Scientist: The target is a ubiquinone biosynthesis protein from Cyanobacteriota.

Target sequence: MDSTLTSPAPLIPPVLKLLDRLSDAAGVSVPAFVDLADLRQLPPGSLGRAWAELLDAAQLSPFTGGPRRKQLHDGVHLLTGYGTDPMGEAEVQAFLLGAKFHPAQLALGLGTLRLIHRQVTRFPLMQTEIRDRLWAAYQRGRAAKFDVDQWQPETQWHLSLSEVRASFRLEPAPRQQSHADGRYSATTNYES

Starting minibinder: MSLREKLDKIFLDFILDSWIRAYNELEEVLREGGGDVEEKVKEIVKRYLRKMQKQAEIHERLTS

Here is the predicted structure of the unmutated complex.
Amino acid sequence: MDSTLTSPAPLIPPVLKLLDRLSDAAGVSVPAFVDLADLRQLPPGSLGRAWAELLDAAQLSPFTGGPRRKQLHDGVHLLTGYGTDPMGEAEVQAFLLGAKFHPAQLALGLGTLRLIHRQVTRFPLMQTEIRDRLWAAYQRGRAAKFDVDQWQPETQWHLSLSEVRASFRLEPAPRQQSHADGRYSATTNYES
Amino acid sequence: MSLREKLDKIFLDFILDSWIRAYNELEEVLREGGGDVEEKVKEIVKRYLRKMQKQAEIHERLTS
């Protein structure tokens, strides 16, 4: 069973754990604010229901605790609409950098940028496309009025996702680059 | 593209290039191993964060 799982980067998980420990030394751990069972009960279209649907569709569990910024991360994917694949993670980081520079944002980006770097060095012709998408995400963040450090989604669960996005002046996601999805659909499903 | 947008693009590219370089150094440290891996990782991360912070200060000065 375990031998059938593959990881694209066996060297990086220890580094990510070390960086998390260094980041945690500077951050304050707080209780989890996401209760997946409760969020599933909310009306369709609400922020909380959409958050639950994101986690369920991605087969992810919410954090059980830890620094608040790490617990908010899935919510940023929800608000922005960027995917949870490596490119989407990088777009979230570029968006957050554009929205508000903070040294912690730089530290949280290392693992995501590592995934992007491996794609770029493996597919050099895609480097311009990747940089253009990250630039678009950065500009979208610059245009938004969003500060992840001030965001309290647990006070907004019943609001519609549209209302929450509008309150942060989130523009629709830039047009996705033209199709390369055929190349990735077979290679990204390691266990399916 | 406006001057502000050009400066923003240069800044974003610097950040992305910095993480690529940091990643490469981290991968090399992990590949080589040894007794000082944790301290080497801390040094690399701190060095690149300082470079990026300094560049962010320059960017803010140029765009404010």

All structures and binding effects here are computed predictions, not measurements.

What happens with F11V, W19I and E27F in the binder's first helix?

Colleague: Together they are expected to hurt badly. Originally, Phe11 rests against target Leu97 and Tyr138, Trp19 covers target Leu106, Leu110 and Leu113, and Glu27 pairs with target Arg118. The variant has no reliable bound arrangement. Shrinking two hydrophobic side chains and removing a charge could all contribute.

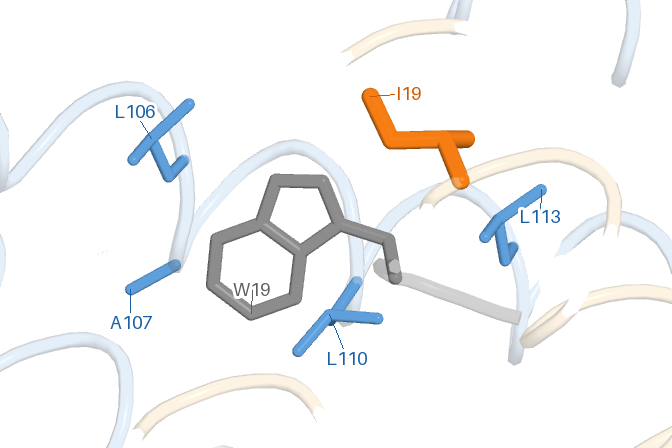
W19I is shown near target Leu106, Leu110 and Leu113, with the old side chain gray, the new orange and the target blue. Here and below, any dashes link polar atoms that lie close in one sampled model; the text follows the consensus of the predictions, so the two can differ.

Scientist: Back on the starting design, what about D17Q?

Colleague: That is expected to hurt. Binder Asp17 forms a salt bridge with target Arg131, whereas neutral glutamine finds no lasting partner. Contacts also shift elsewhere, but the lost charge pair is the simplest explanation.

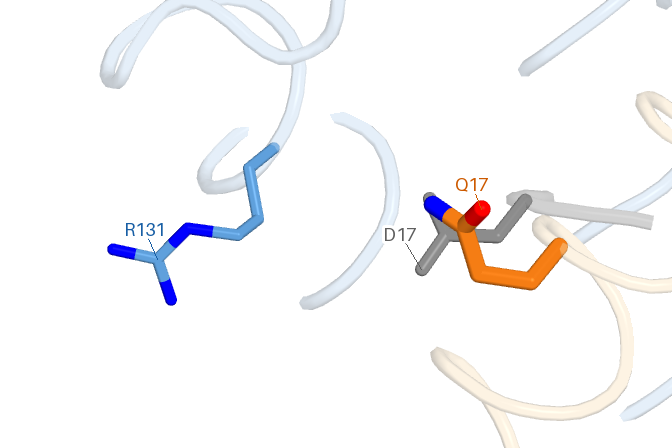
D17Q is shown beside target Arg131.

Scientist: And W19M, L26I and E27N together?

Colleague: The combination is expected to hurt. Binder Met19 keeps target Leu106 and Leu113 but trades Leu110 for Gly109. Either residue at position 26 only grazes target Val15, and Asn27 gives up the bridge to target Arg118 for a brush with Leu11. No single change can be blamed.

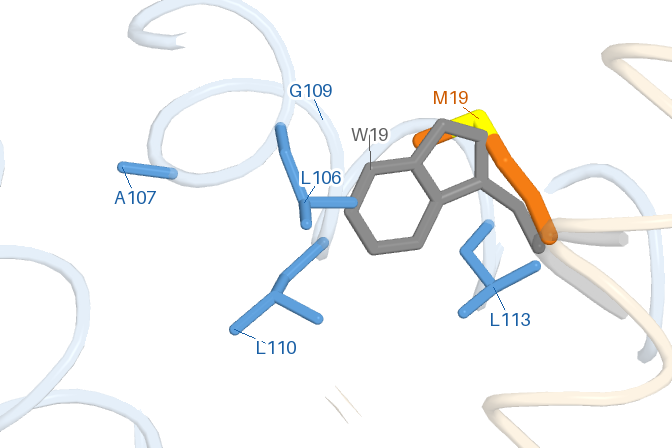
W19M is shown among target Leu106, Gly109, Leu110 and Leu113.

Scientist: How does H59L, in the second helix, fare?

Colleague: It is expected to hurt considerably. Histidine and leucine both scarcely reach target Tyr138, so the local contacts don't explain it. Farther away, some packing against target Val15, Leu18 and Leu19 is lost or rearranged.

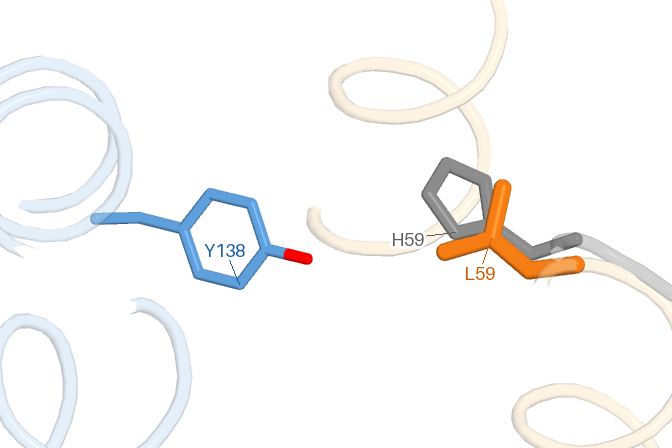
H59L is shown beside target Tyr138.

Scientist: What about D8S, V45P and A56R?

Colleague: These are expected to hurt severely. In the starting binder, Asp8 lies against target Trp135 and Tyr138, Val45 against target Leu19, and Ala56 against target Phe101. The variant cannot be placed with confidence. Proline may disrupt the second helix, arginine may crowd a small site, and serine may cover too little.

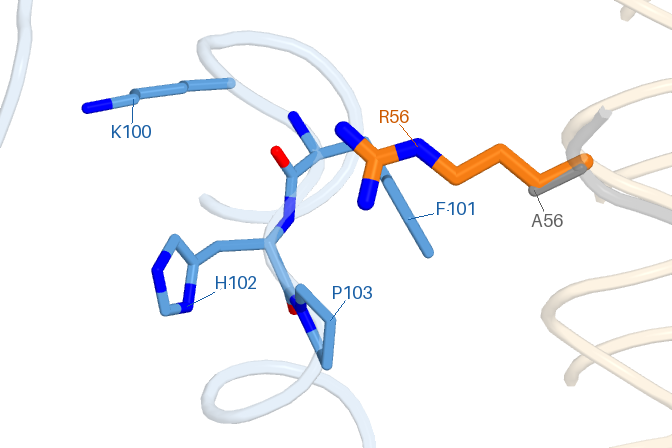
A56R is overlaid on the earlier design's pose, near target Lys100, Phe101, His102 and Pro103.

Scientist: And L12K alone?

Colleague: It is expected to hurt greatly. Leu12, on the binder's first helix, nestles against target Leu134, Trp135 and Tyr138. With lysine, no dependable complex emerges, probably because burying a charge in that hydrophobic patch is costly.

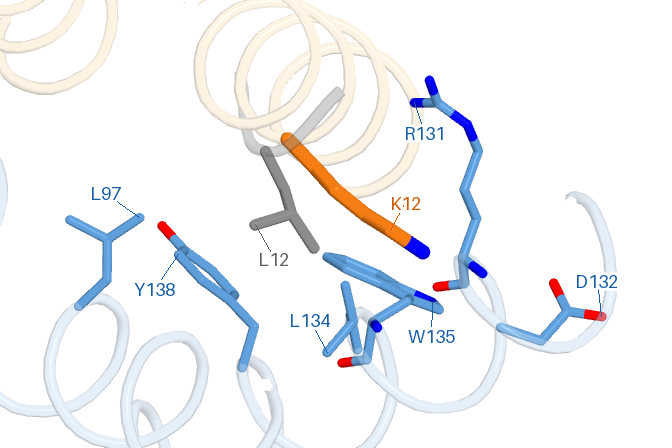
L12K is overlaid on the earlier design's pose, near target Leu134, Trp135 and Tyr138.

Scientist: What do E5A, L16F and M52F do?

Colleague: As a group, they are expected to hurt a great deal. Beforehand, Glu5 skims target Trp135 and Gln139, Leu16 meets target Arg131 and Leu134, and Met52 meets target Leu106. The variant's placement is uncertain. Two rigid rings might overfill the interface, though the effects cannot be separated.

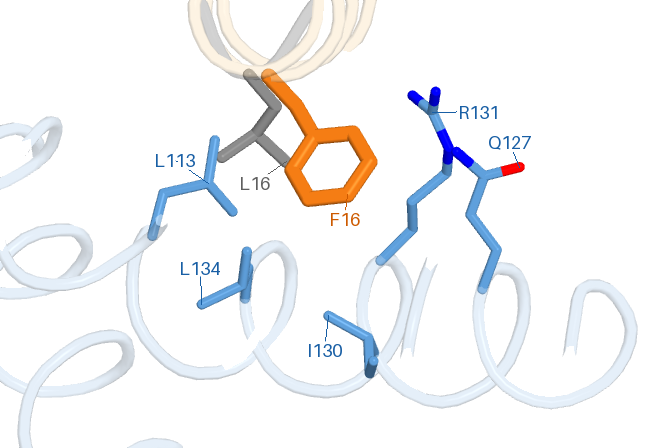
L16F is shown near target Leu113, Arg131 and Leu134.

Scientist: What about L12F?

Colleague: This change is expected to help, and the variant becomes the current lead. Binder Phe12 touches the same target residues as leucine did: Leu134, Trp135 and Tyr138. Its broader ring plausibly fills this aromatic site better. Binder Glu5 also gains a hydrogen bond to target Gln139, while some packing elsewhere is lost.

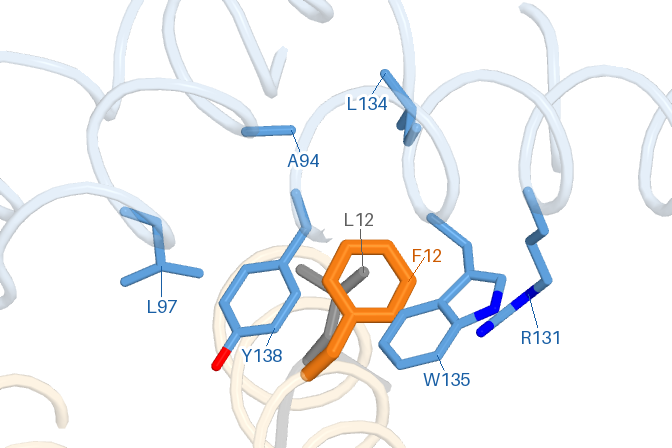
L12F is shown among target Leu97, Leu134, Trp135 and Tyr138.

Scientist: Keeping Phe12, what if we add I15M, W19M and L26I?

Colleague: The set is expected to help, so all three join the current lead. Binder position 15 keeps target Leu97 and switches from Leu106 to Phe101. Met19 only skims the target's Leu106 to Leu113 stretch, where tryptophan sat closely, and Ile26 retains target Val15. On the second helix, Leu49 gains target Pro103, while Met52 and Gln53 gain target Phe101.

Flexible methionines may let both helices settle around that ring. However, W19M and L26I also appeared in an unfavorable variant, and both the background and the third change differ here, so credit stays with the set.

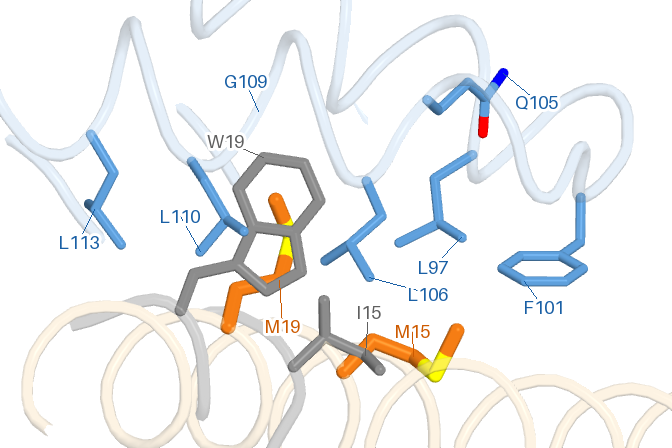
W19M and I15M are shown near target Leu97, Phe101, Leu106 and Leu113.

Scientist: How does K9M do on that lead?

Colleague: It is expected to hurt. Both side chains lie against target Trp135, but binder Asp17 loses its salt bridge to target Arg131. That indirect loss may be the reason, echoing D17Q.

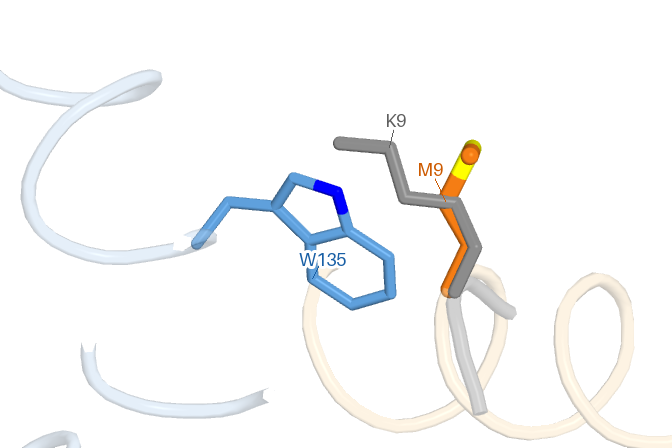
K9M is shown beside target Trp135.

Scientist: And F11S, L16V and I26Y?

Colleague: Overall, they are expected to hurt. Binder Ser11 replaces packing against target Leu97 and Tyr138 with a hydrogen bond to the latter. Val16 keeps target Arg131 but loses Leu134. Tyr26 retains target Val15, adds Leu11, and hydrogen bonds to the target backbone at Pro10 and Ile12. These additions apparently fail to repay the hydrophobic packing lost here and elsewhere.

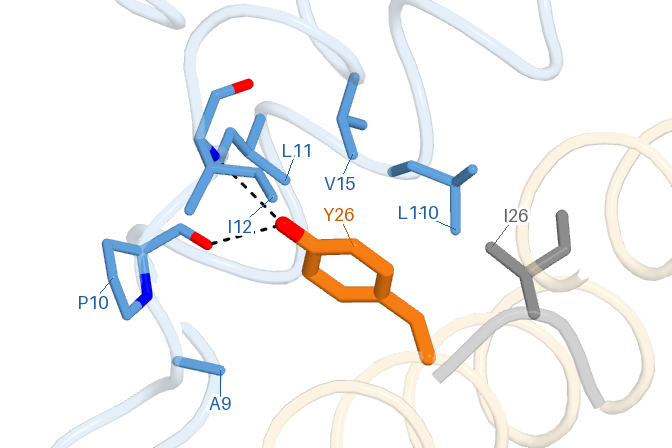
I26Y is shown near target Pro10, Leu11, Ile12 and Val15.

Scientist: What happens with F12S?

Colleague: Serine is expected to hurt sharply. The binder loses the ring that met target Leu134, Trp135 and Tyr138, and has no convincing docked position. Along with L12K, this suggests the site needs hydrophobic bulk.

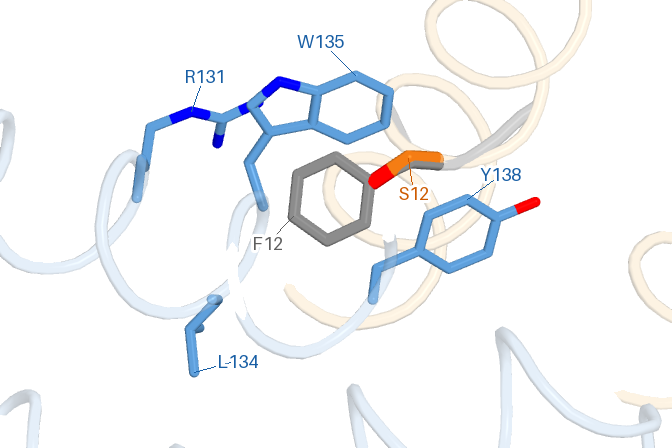
F12S is overlaid on the earlier design's pose, near target Arg131, Leu134, Trp135 and Tyr138.

Scientist: What about E27D?

Colleague: It is expected to make little difference and is not kept. In the current lead, Glu27 has no stable target partner. Aspartate forms a salt bridge with target Arg114, but the cost of shedding water may offset the attraction.

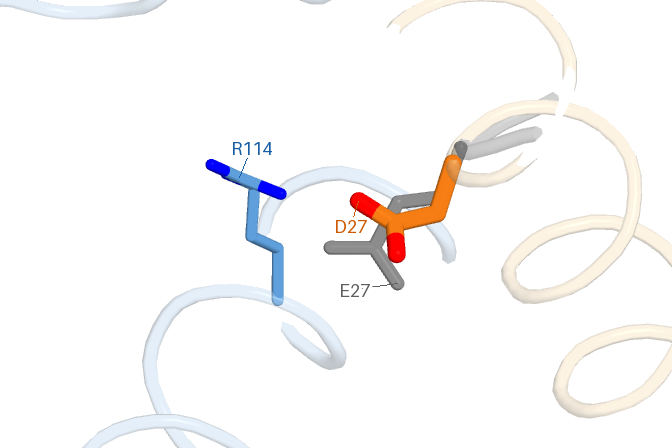
E27D is shown beside target Arg114.

Scientist: And K42R, on the second helix?

Colleague: The expected effect is about neutral, so lysine stays. Binder Lys42 leans on target Leu22, while arginine keeps the charge without any persistent contact. That packing seems dispensable.

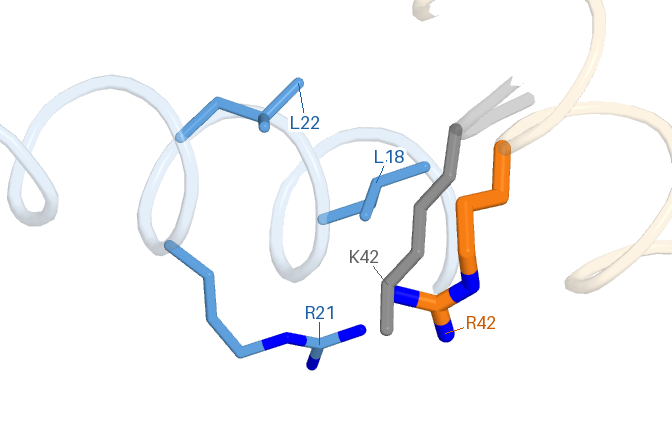
K42R is shown near target Leu18, Arg21 and Leu22.

Scientist: What does E27N do by itself?

Colleague: It is expected to help and is carried forward. Where glutamate had no settled contact, binder Asn27 rests on target Pro10, and binder Tyr23 gains target Leu5. A short, neutral side chain may suit this N-terminal loop better than either acid. E27N was also part of an unfavorable trio on the starting design, so a group's outcome need not apply to each member.

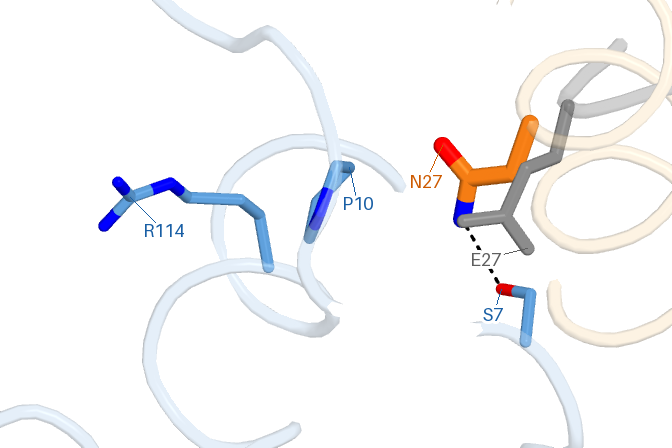
E27N is shown near target Ser7, Pro10 and Arg114.

Scientist: Which design comes out best overall?

Colleague: The one carrying L12F, I15M, W19M, L26I and E27N. It is predicted to bind far better than the start, with a confidently modelled interface.

Final sequence: MSLREKLDKIFFDFMLDSMIRAYNEINEVLREGGGDVEEKVKEIVKRYLRKMQKQAEIHERLTS

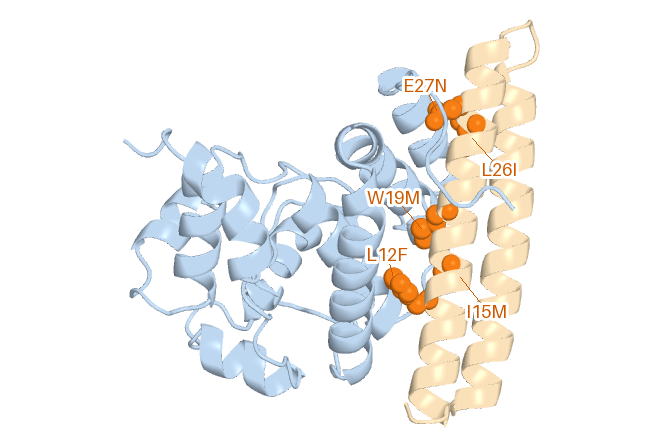
The final complex is shown with the target pale blue, the binder pale orange and side chains that differ from the start as orange spheres.

Scientist: So what does this target want from a binder?

Colleague: The predictions most clearly favor a large hydrophobic residue at binder position 12, against target Leu134, Trp135 and Tyr138, with phenylalanine the best of those tried. They also favor Asp17 paired with target Arg131, and neutral Asn27 beside target Pro10.

Evidence from grouped changes is less direct. It supports keeping the binder's hydrophobic Phe11 and Leu16, and combining Ile26 with flexible Met15 and Met19. Those methionines and binder Leu49 and Met52 cover the target surface around Leu97, Phe101 and Leu106.

The predictions disfavor lysine or serine at binder position 12, methionine for Lys9 and leucine for His59. Proline within the second helix is probably best avoided too. An extra salt bridge or hydrogen bond does not by itself promise better predicted binding, especially when hydrophobic packing is given up alongside it.